# Nanobody substitutions against SpoVG

The starting design is a 117-residue nanobody (VHH), modelled with its three CDRs and part of its framework lying across the strands and loops of the bacterial septation protein SpoVG. All structures and binding outcomes here are computed predictions, with no measured affinity behind them. Numbering runs sequentially along each chain and follows no antibody scheme.

Target sequence: MIKILKYRAVNKPPLVGFLDIEIDAWNLEIRDLSMIQMDGKRWFNLPTRPYTNENGEKKYAPIVKFTEDAVKKRFLSAVGHAFDEYCRLHQ

Starting nanobody: QVQLQESGGGLVQAGGSLRLSCAASGSSLVFWAMGWYRQAPGKQRELVAVIVMEEAIYADSVKGRFTISRDNAKNTVYLQMDSLRPEDTAVYYCNAIVVRKGVYSYWGQGTQVTVSS

This is the structural model for those sequences.
Amino acid sequence: MIKILKYRAVNKPPLVGFLDIEIDAWNLEIRDLSMIQMDGKRWFNLPTRPYTNENGEKKYAPIVKFTEDAVKKRFLSAVGHAFDEYCRLHQ
Amino acid sequence: QVQLQESGGGLVQAGGSLRLSCAASGSSLVFWAMGWYRQAPGKQRELVAVIVMEEAIYADSVKGRFTISRDNAKNTVYLQMDSLRPEDTAVYYCNAIVVRKGVYSYWGQGTQVTVSS
Repeated sequence: MIKILKYRAVNKPPLVGFLDIEIDAWNLEIRDLSMIQMDGKRWFNLPTRPYTNENGEKKYAPIVKFTEDAVKKRFLSAVGHAFDEYCRLHQ
Repeated sequence: QVQLQESGGGLVQAGGSLRLSCAASGSSLVFWAMGWYRQAPGKQRELVAVIVMEEAIYADSVKGRFTISRDNAKNTVYLQMDSLRPEDTAVYYCNAIVVRKGVYSYWGQGTQVTVSS
């Protein structure tokens, strides 16, 4: 089960905010997941950090990464459901 | 200090194409997102296309006609606009977002795109 521990609104479109979450099965906290919105559609991203690679490319790289895309997709869907519950409880 | 400079706007016939460019200068900053907004006369500014990290996202009104791309080595974002329509006429603004200890949003001055019938 995933719980939302904290939501921080930012309002710099398309970035709307950041989430801190807890994964119950591992007693694990992951911080700074990002949420974006455009045209009524919503996406979540795993936390990233800025870096410049050896070719001079300036990128954001994942701090936490799933090795299987299908697992990542299910995980981020679960984060979305947890966020909806969080919003309902924090009206 | 970050400065964004747009180029590539102009006058074009309906059905034609333009390529917009926006270069970020004055910083070693890494942009979390770069993208394009537009504002037609008498209308509110609207988001056209954005790249968030490496994912391109488009407004429904431009899907299939516009392509956004990014050169991370140059801190430059491009908007390829094909099959242009008169309703695409607007000032196009470059936007960039930095995520560090805070979140910062930077805007260019805009470039005019005019599509005549």

In CDR1, Trp32 rests against target Leu15, Ile36 and Tyr60, and the Val30 backbone hydrogen-bonds to that tyrosine. CDR2 reaches from target Pro14 across Ile36, Met38 and Trp43 to Asn45 and Thr48. CDR3 covers target Val10, Lys12, Leu15 and Phe18. From the framework, Tyr37 hydrogen-bonds to the backbone of target Pro13, and Asp60 forms a salt bridge with target Lys41.

## 1. L29Q/I57Y

The calculation is indifferent to L29Q/I57Y, and the starting design stays. CDR1 position 29 has no lasting target contact as either residue. In CDR2, Tyr57 keeps the isoleucine's contact with target Trp43, exchanges Met38 for Ile36 and hydrogen-bonds to Asn45. An aromatic ring seems to fit here, though with no net gain.

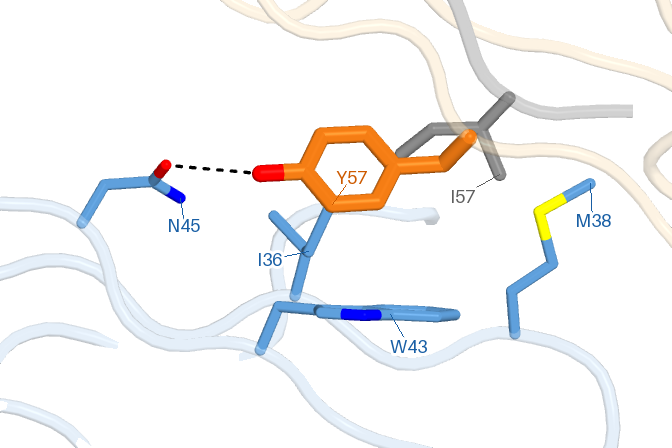
I57Y beside target Ile36, Met38, Trp43 and Asn45, with the old side chain gray, the new one orange and target residues blue. Each close-up shows one of several predicted models, with close polar atoms joined by dashes; the discussion ignores those that don't recur across predictions.

## 2. V98F/V103Y

V98F/V103Y is strongly disfavored relative to the starting design. No reliable complex is predicted, so the new contacts are unknown. In CDR3, Val98 only grazes target Tyr60, whereas Val103 nestles among target Val10, Lys12, Leu15 and Phe18. A tyrosine may be too large for that spot, but either new ring could be responsible.

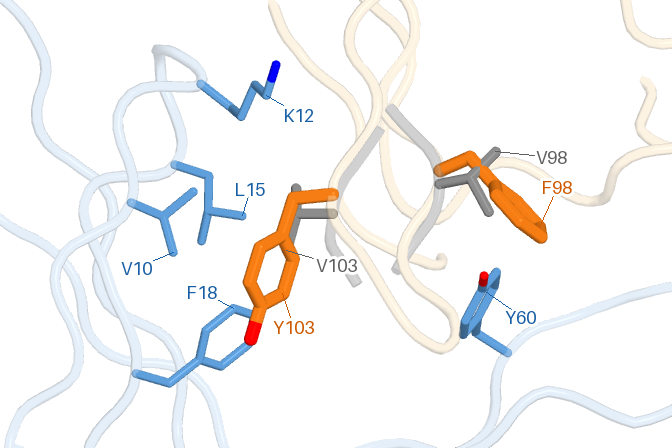
V103Y and V98F with target Val10, Lys12, Leu15, Phe18 and Tyr60.

## 3. F31P/V103T

The calculation disfavors F31P/V103T. Thr103 still touches target Val10 and Lys12 but loses Leu15 and Phe18, plausibly because swapping a methyl for a hydroxyl suits those hydrophobic neighbors poorly. CDR1 position 31 remains marginal to the interface, although proline could alter the loop. Binder Ile97 picks up target Leu15, while binder Val30 and Met53 lose packing against target Tyr60 and Asn45, respectively.

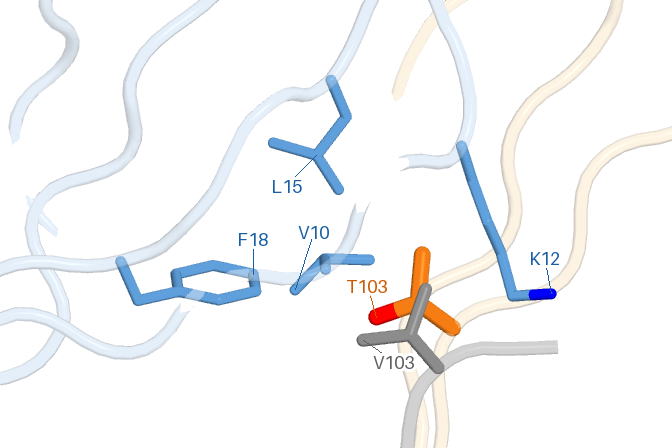
V103T with target Val10, Lys12, Leu15 and Phe18.

## 4. F31V/V50I

With F31V/V50I, the mutant is heavily disfavored, and the calculation finds no dependable placement for it. In the starting design, CDR2 Val50 sits against target Pro14, and Phe31 hardly reaches target Tyr60. The extra carbon of isoleucine might crowd the proline, or the lost phenyl ring might have supported CDR1.

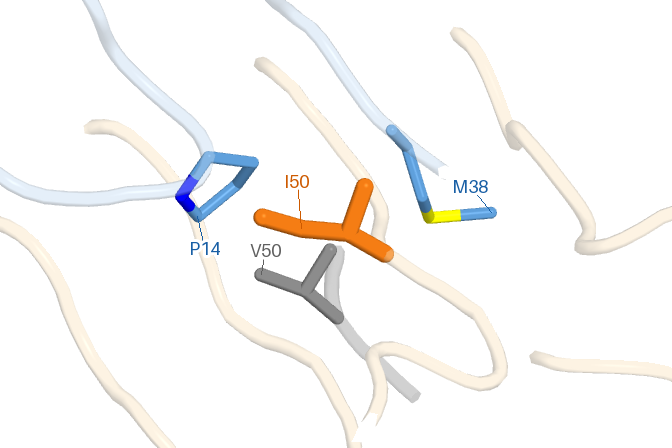
V50I with target Pro14 and Met38.

## 5. S27A/S105T

S27A/S105T is neither favored nor disfavored, so it is not kept. CDR1 position 27 makes no consistent target contact before or after. In CDR3, Thr105 leans on target Lys12 as the serine does, in keeping with a conservative exchange of small hydroxyl side chains.

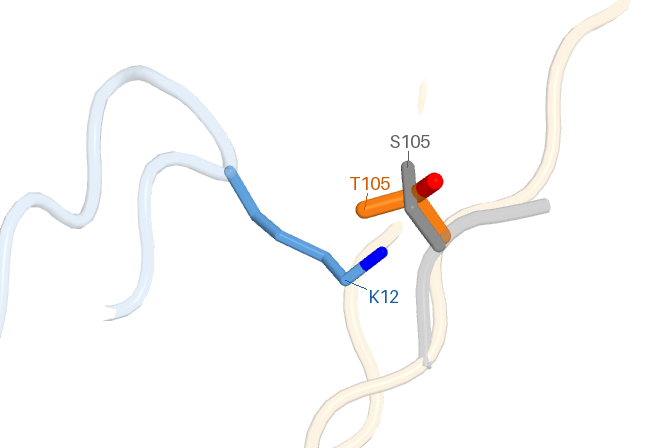
S105T next to target Lys12.

## 6. I57F/V103F

I57F/V103F is disfavored by a wide margin, with no trustworthy complex to inspect. The substitutions replace Ile57, against target Met38 and Trp43, and Val103, in the largely hydrophobic patch around target Leu15. Since position 57 accepts tyrosine in mutant 1, suspicion falls on position 103, where both mutants bearing a ring lose their predicted placement.

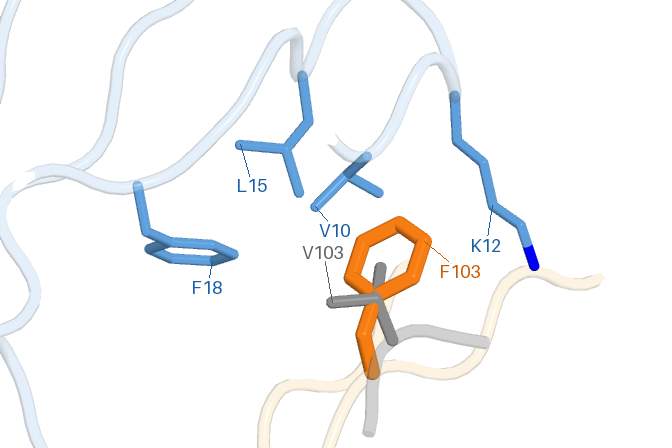
V103F with target Val10, Lys12, Leu15 and Phe18.

## 7. I57L/Y58I

The calculation favors I57L/Y58I, which becomes the best design so far. Leu57 keeps target Trp43 but lets go of Met38. Its CDR2 neighbor at position 58 only skims target Met38 and Asp39, as either tyrosine or isoleucine. Binder Asp60 now nestles against target Asp39, hinting that this edge settles differently, but the contacts do not clearly explain the gain.

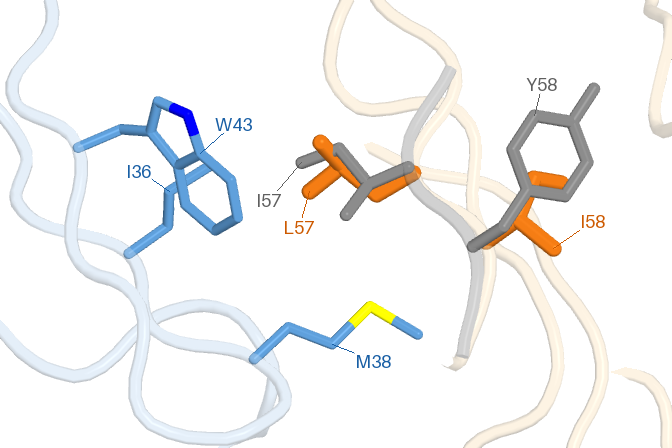
I57L and Y58I with target Ile36, Met38 and Trp43.

## 8. V30G/M53L

V30G/M53L is favored over mutant 7 and is carried forward. Gly30 gives up the valine's packing against target Pro50, Lys58, Lys59 and Tyr60, yet keeps the backbone hydrogen bond to Tyr60. Leu53 meets target Asn45, Thr48 and Tyr60 just as methionine does.

Binder Leu29 now reaches target Pro50 and binder Trp32 reaches target Ser34, while binder Val99 slips off target Phe18. Glycine may let CDR1 settle closer, and leucine may fill its site with less flexibility to lose, but their effects are not separated.

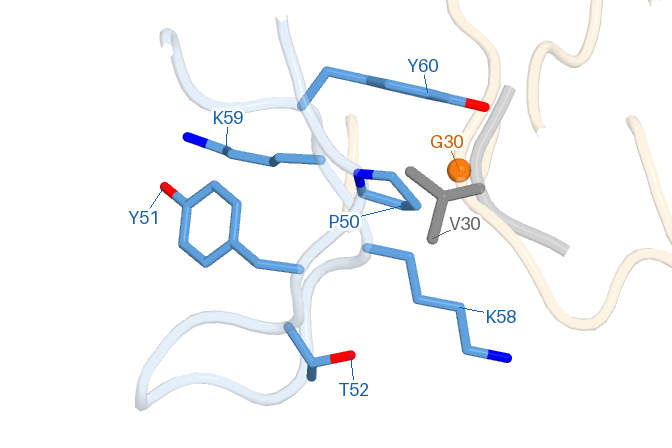
V30G with target Pro50, Tyr51, Thr52, Lys58, Lys59 and Tyr60.

## 9. L53M/I58Y

L53M/I58Y, which restores two starting residues, is strongly disfavored against mutant 8. Met53 touches the same target residues as leucine: Asn45, Thr48 and Tyr60. Tyr58 brushes only target Met38, and binder Asp60 no longer lies against target Asp39. These small differences hardly explain the drop, but at least one of Leu53 and Ile58 evidently matters to the prediction.

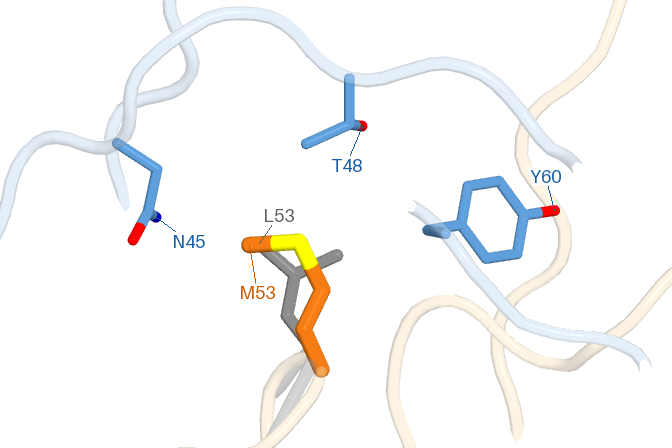
L53M with target Asn45, Thr48 and Tyr60.

## 10. A59S/N95S

A59S/N95S leaves the calculated standing essentially unchanged, and mutant 8 remains the best design so far. In CDR2, Ser59 hydrogen-bonds to target Asp39, which alanine only grazes. In CDR3, Ser95 gives up the asparagine's faint contact with target Pro13. Binder Asp60 and Ile97 lose packing against target Asp39 and Lys12, respectively, perhaps offsetting the new bond.

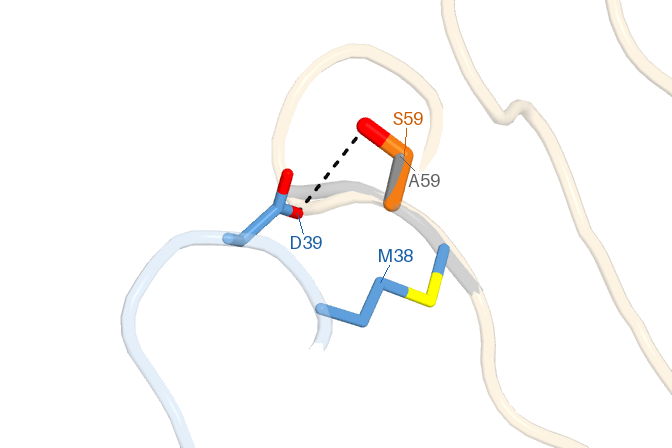
A59S with target Met38 and Asp39.

## 11. W32N/V98L

The calculation sharply disfavors W32N/V98L. Trp32 spans target Leu15, Ser34, Ile36 and Tyr60, whereas the small, polar Asn32 makes only glancing contacts. Leu98 has no regular partner on the target. Binder Leu29 leaves target Pro50, and binder Leu53 leaves target Asn45 and Thr48. New contacts from binder Ser28, Val52 and Glu54 do not compensate, which suggests that the tryptophan helps seat the surrounding loops.

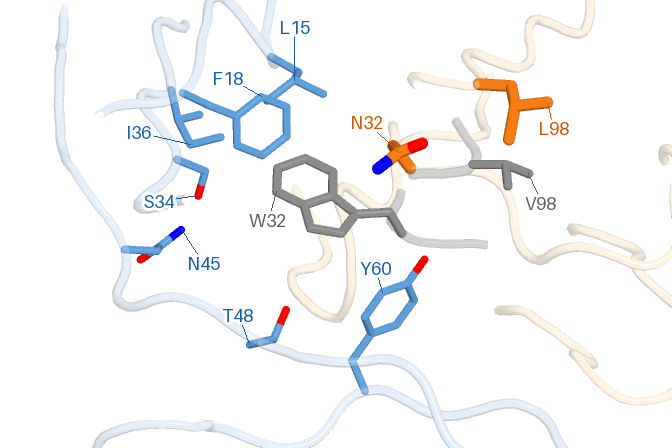
W32N and V98L with target Leu15, Phe18, Ser34, Ile36, Asn45, Thr48 and Tyr60.

## 12. W32F/I58Y

W32F/I58Y is also heavily disfavored relative to mutant 8. Phe32 holds target Leu15 and Tyr60, but its single ring misses Ser34 and Ile36. Binder Ile97 and Val99 gain target Leu15 and Phe18, respectively. As in mutant 9, Tyr58 comes with the loss of binder Asp60's packing against target Asp39, so the smaller ring cannot take all the blame.

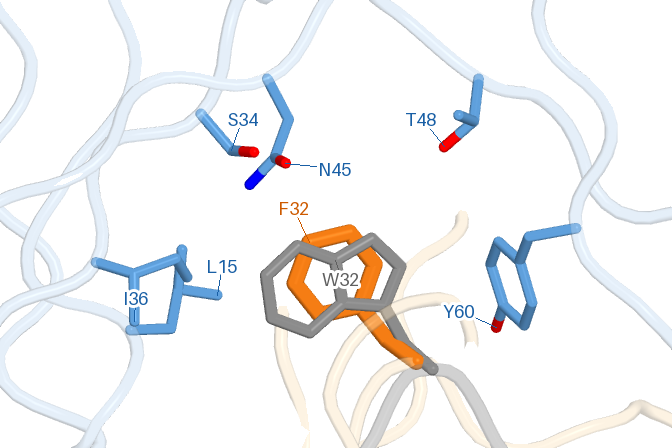
W32F with target Leu15, Ser34, Ile36, Asn45, Thr48 and Tyr60.

## 13. E55R/S105D

E55R/S105D is favored by the calculation and replaces mutant 8 as the best design so far. Asp105 keeps the serine's contact with target Lys12 and adds a salt bridge to it. In CDR2, Glu55 has no stable partner, but Arg55 lies against target Trp43, a pairing that suits arginine's long chain and flat, positive tip. Binder Leu57 also gains target Met38. Either substitution, or both, could supply the benefit.

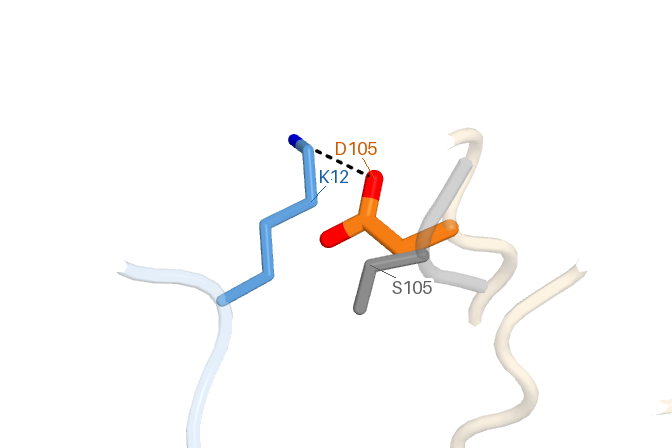
S105D next to target Lys12.

## 14. G30E/I58D

Compared with mutant 13, G30E/I58D is disfavored. Glu30 keeps the backbone bond to target Tyr60 and touches Pro50, Lys58 and Tyr60, but forms no salt bridge. Binder Ser28 gains target Lys58, while binder Leu29 loses target Pro50 and binder Ser27 loses the backbone hydrogen bond it makes to target Lys58 in mutant 13. The new side chain may be displacing CDR1. Asp58 remains peripheral, though its charge could be unwelcome near target Asp39.

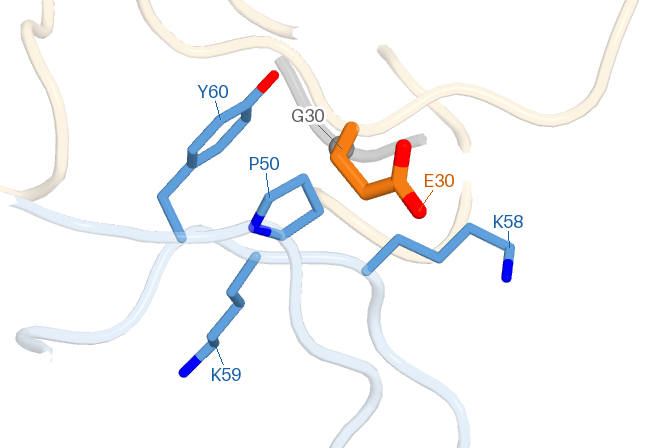
G30E with target Pro50, Lys58, Lys59 and Tyr60.

## 15. G30L/V99S

The calculation strongly disfavors G30L/V99S. Leu30 contacts target Lys58, Lys59 and Tyr60 and keeps its backbone bond, but binder Ser27 and Leu29 lose the same contacts as with glutamate, and binder Asn72 leaves target Lys59. In mutant 13, CDR3 Val99 rests on target Phe18 and bonds through its backbone to target Tyr60. Ser99 loses that bond and scarcely reaches Phe18, so both loops probably suffer.

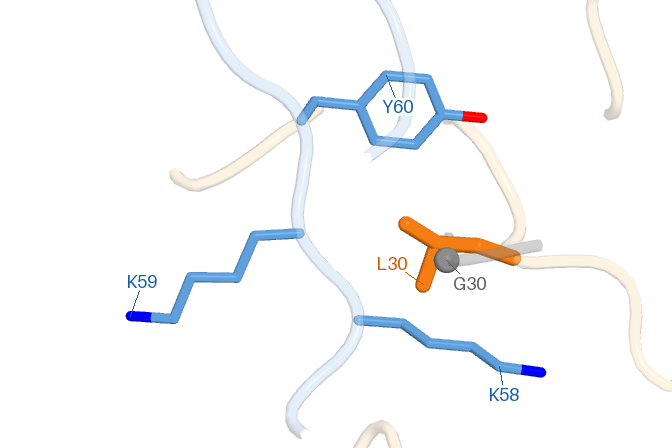
G30L with target Lys58, Lys59 and Tyr60.

## 16. S28Q/V50L

S28Q/V50L is disfavored by a large margin. CDR1 position 28 only brushes target Lys58 in either form, and Leu50 still meets target Pro14. The sole loss is binder Ile97's contact with target Lys12, which leaves the drop largely unexplained. Together with mutant 4, it suggests little room for anything larger than valine at position 50.

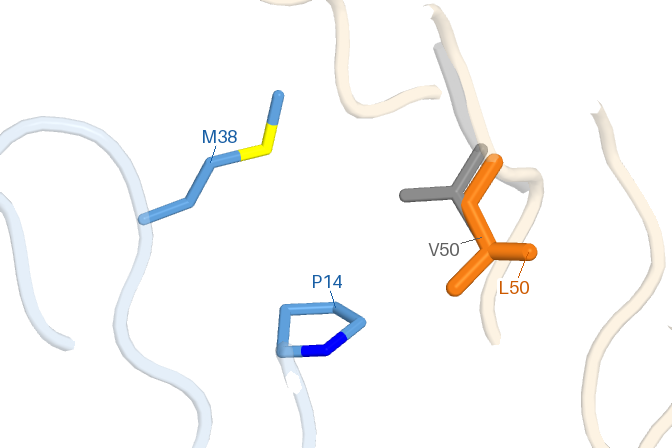
V50L with target Pro14 and Met38.

## 17. W32L/V99Y

For W32L/V99Y, the calculation is again strongly unfavorable. Leu32 retains only target Tyr60, losing Leu15, Ser34 and Ile36. Tyr99 preserves the valine's contact with target Phe18 and its backbone bond to Tyr60, and adds a hydrogen bond to target Asp32. The lost tryptophan is therefore the likelier cause: a smaller hydrophobic side chain does not cover the same surface.

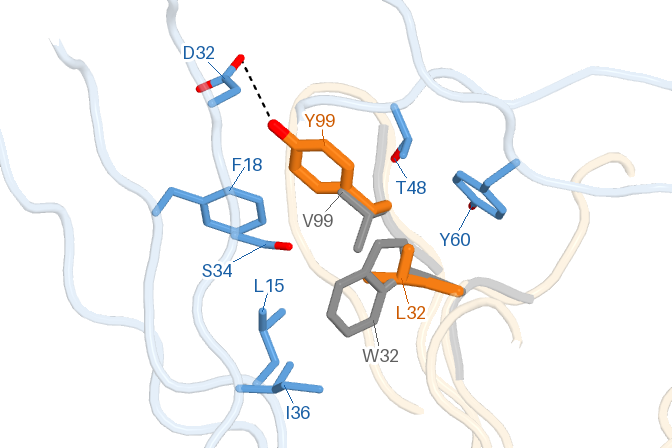
W32L and V99Y with target Leu15, Phe18, Asp32, Ser34, Ile36, Thr48 and Tyr60.

## 18. W32F/I58Y

Made this time on mutant 13, W32F/I58Y is disfavored, though less severely than on mutant 8. Phe32 again keeps target Leu15 and Tyr60 while missing Ser34 and Ile36, and Tyr58 only skims target Met38 and Asp39. Framework residues Asn72 and Ala73 lose target Lys59 and Glu57, respectively. The two substitutions again share the responsibility.

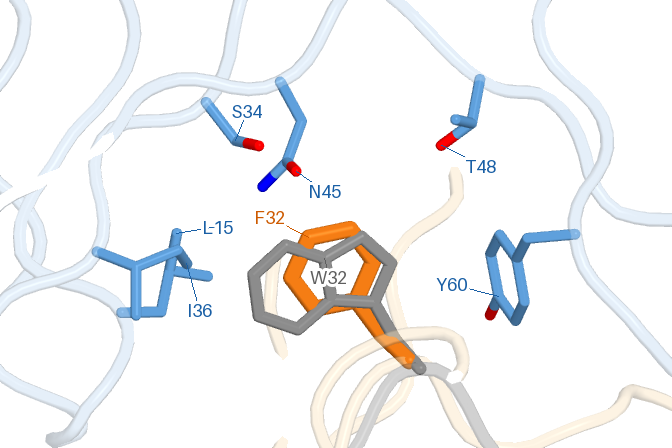
W32F with target Leu15, Ser34, Ile36, Asn45, Thr48 and Tyr60.

## The resulting design

Mutant 13 is the best overall, carrying V30G/M53L/E55R/I57L/Y58I/S105D. The calculation favors it strongly over the starting design and predicts its interface with confidence.

Final nanobody: QVQLQESGGGLVQAGGSLRLSCAASGSSLGFWAMGWYRQAPGKQRELVAVIVLERALIADSVKGRFTISRDNAKNTVYLQMDSLRPEDTAVYYCNAIVVRKGVYDYWGQGTQVTVSS

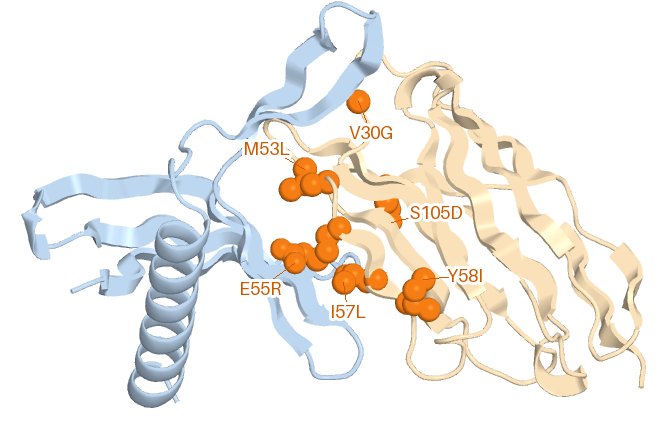
The whole final complex, with SpoVG pale blue, the nanobody pale orange and side chains that differ from the start as orange spheres.

## What SpoVG wants from a binder

Because the substitutions come in pairs, preferences at single positions are inferences. At the center, the predictions favor tryptophan at binder position 32, broad enough to cover target Leu15, Ser34, Ile36 and Tyr60. They also favor backbone hydrogen bonds to target Tyr60 from binder positions 30 and 99. Glycine suits position 30, apparently leaving binder Ser27 and Leu29 free to reach target Lys58 and Pro50.

Compact hydrophobic side chains are preferred around this center: Val50 against target Pro14, Val99 against Phe18, Val103 among Val10, Lys12, Leu15 and Phe18, and Leu53 against Asn45, Thr48 and Tyr60. Toward the edges, the favored combination has binder Leu57 and Arg55 on target Trp43, isoleucine at binder position 58, and binder Asp105 paired with target Lys12.

The predictions argue against shrinking binder Trp32, enlarging Val50, placing a ring or threonine at 103, putting serine at 99, or returning a bulky side chain to 30. An extra side-chain hydrogen bond is not enough by itself, as the mutants that add one from binder position 57, 59 or 99 bring no predicted gain.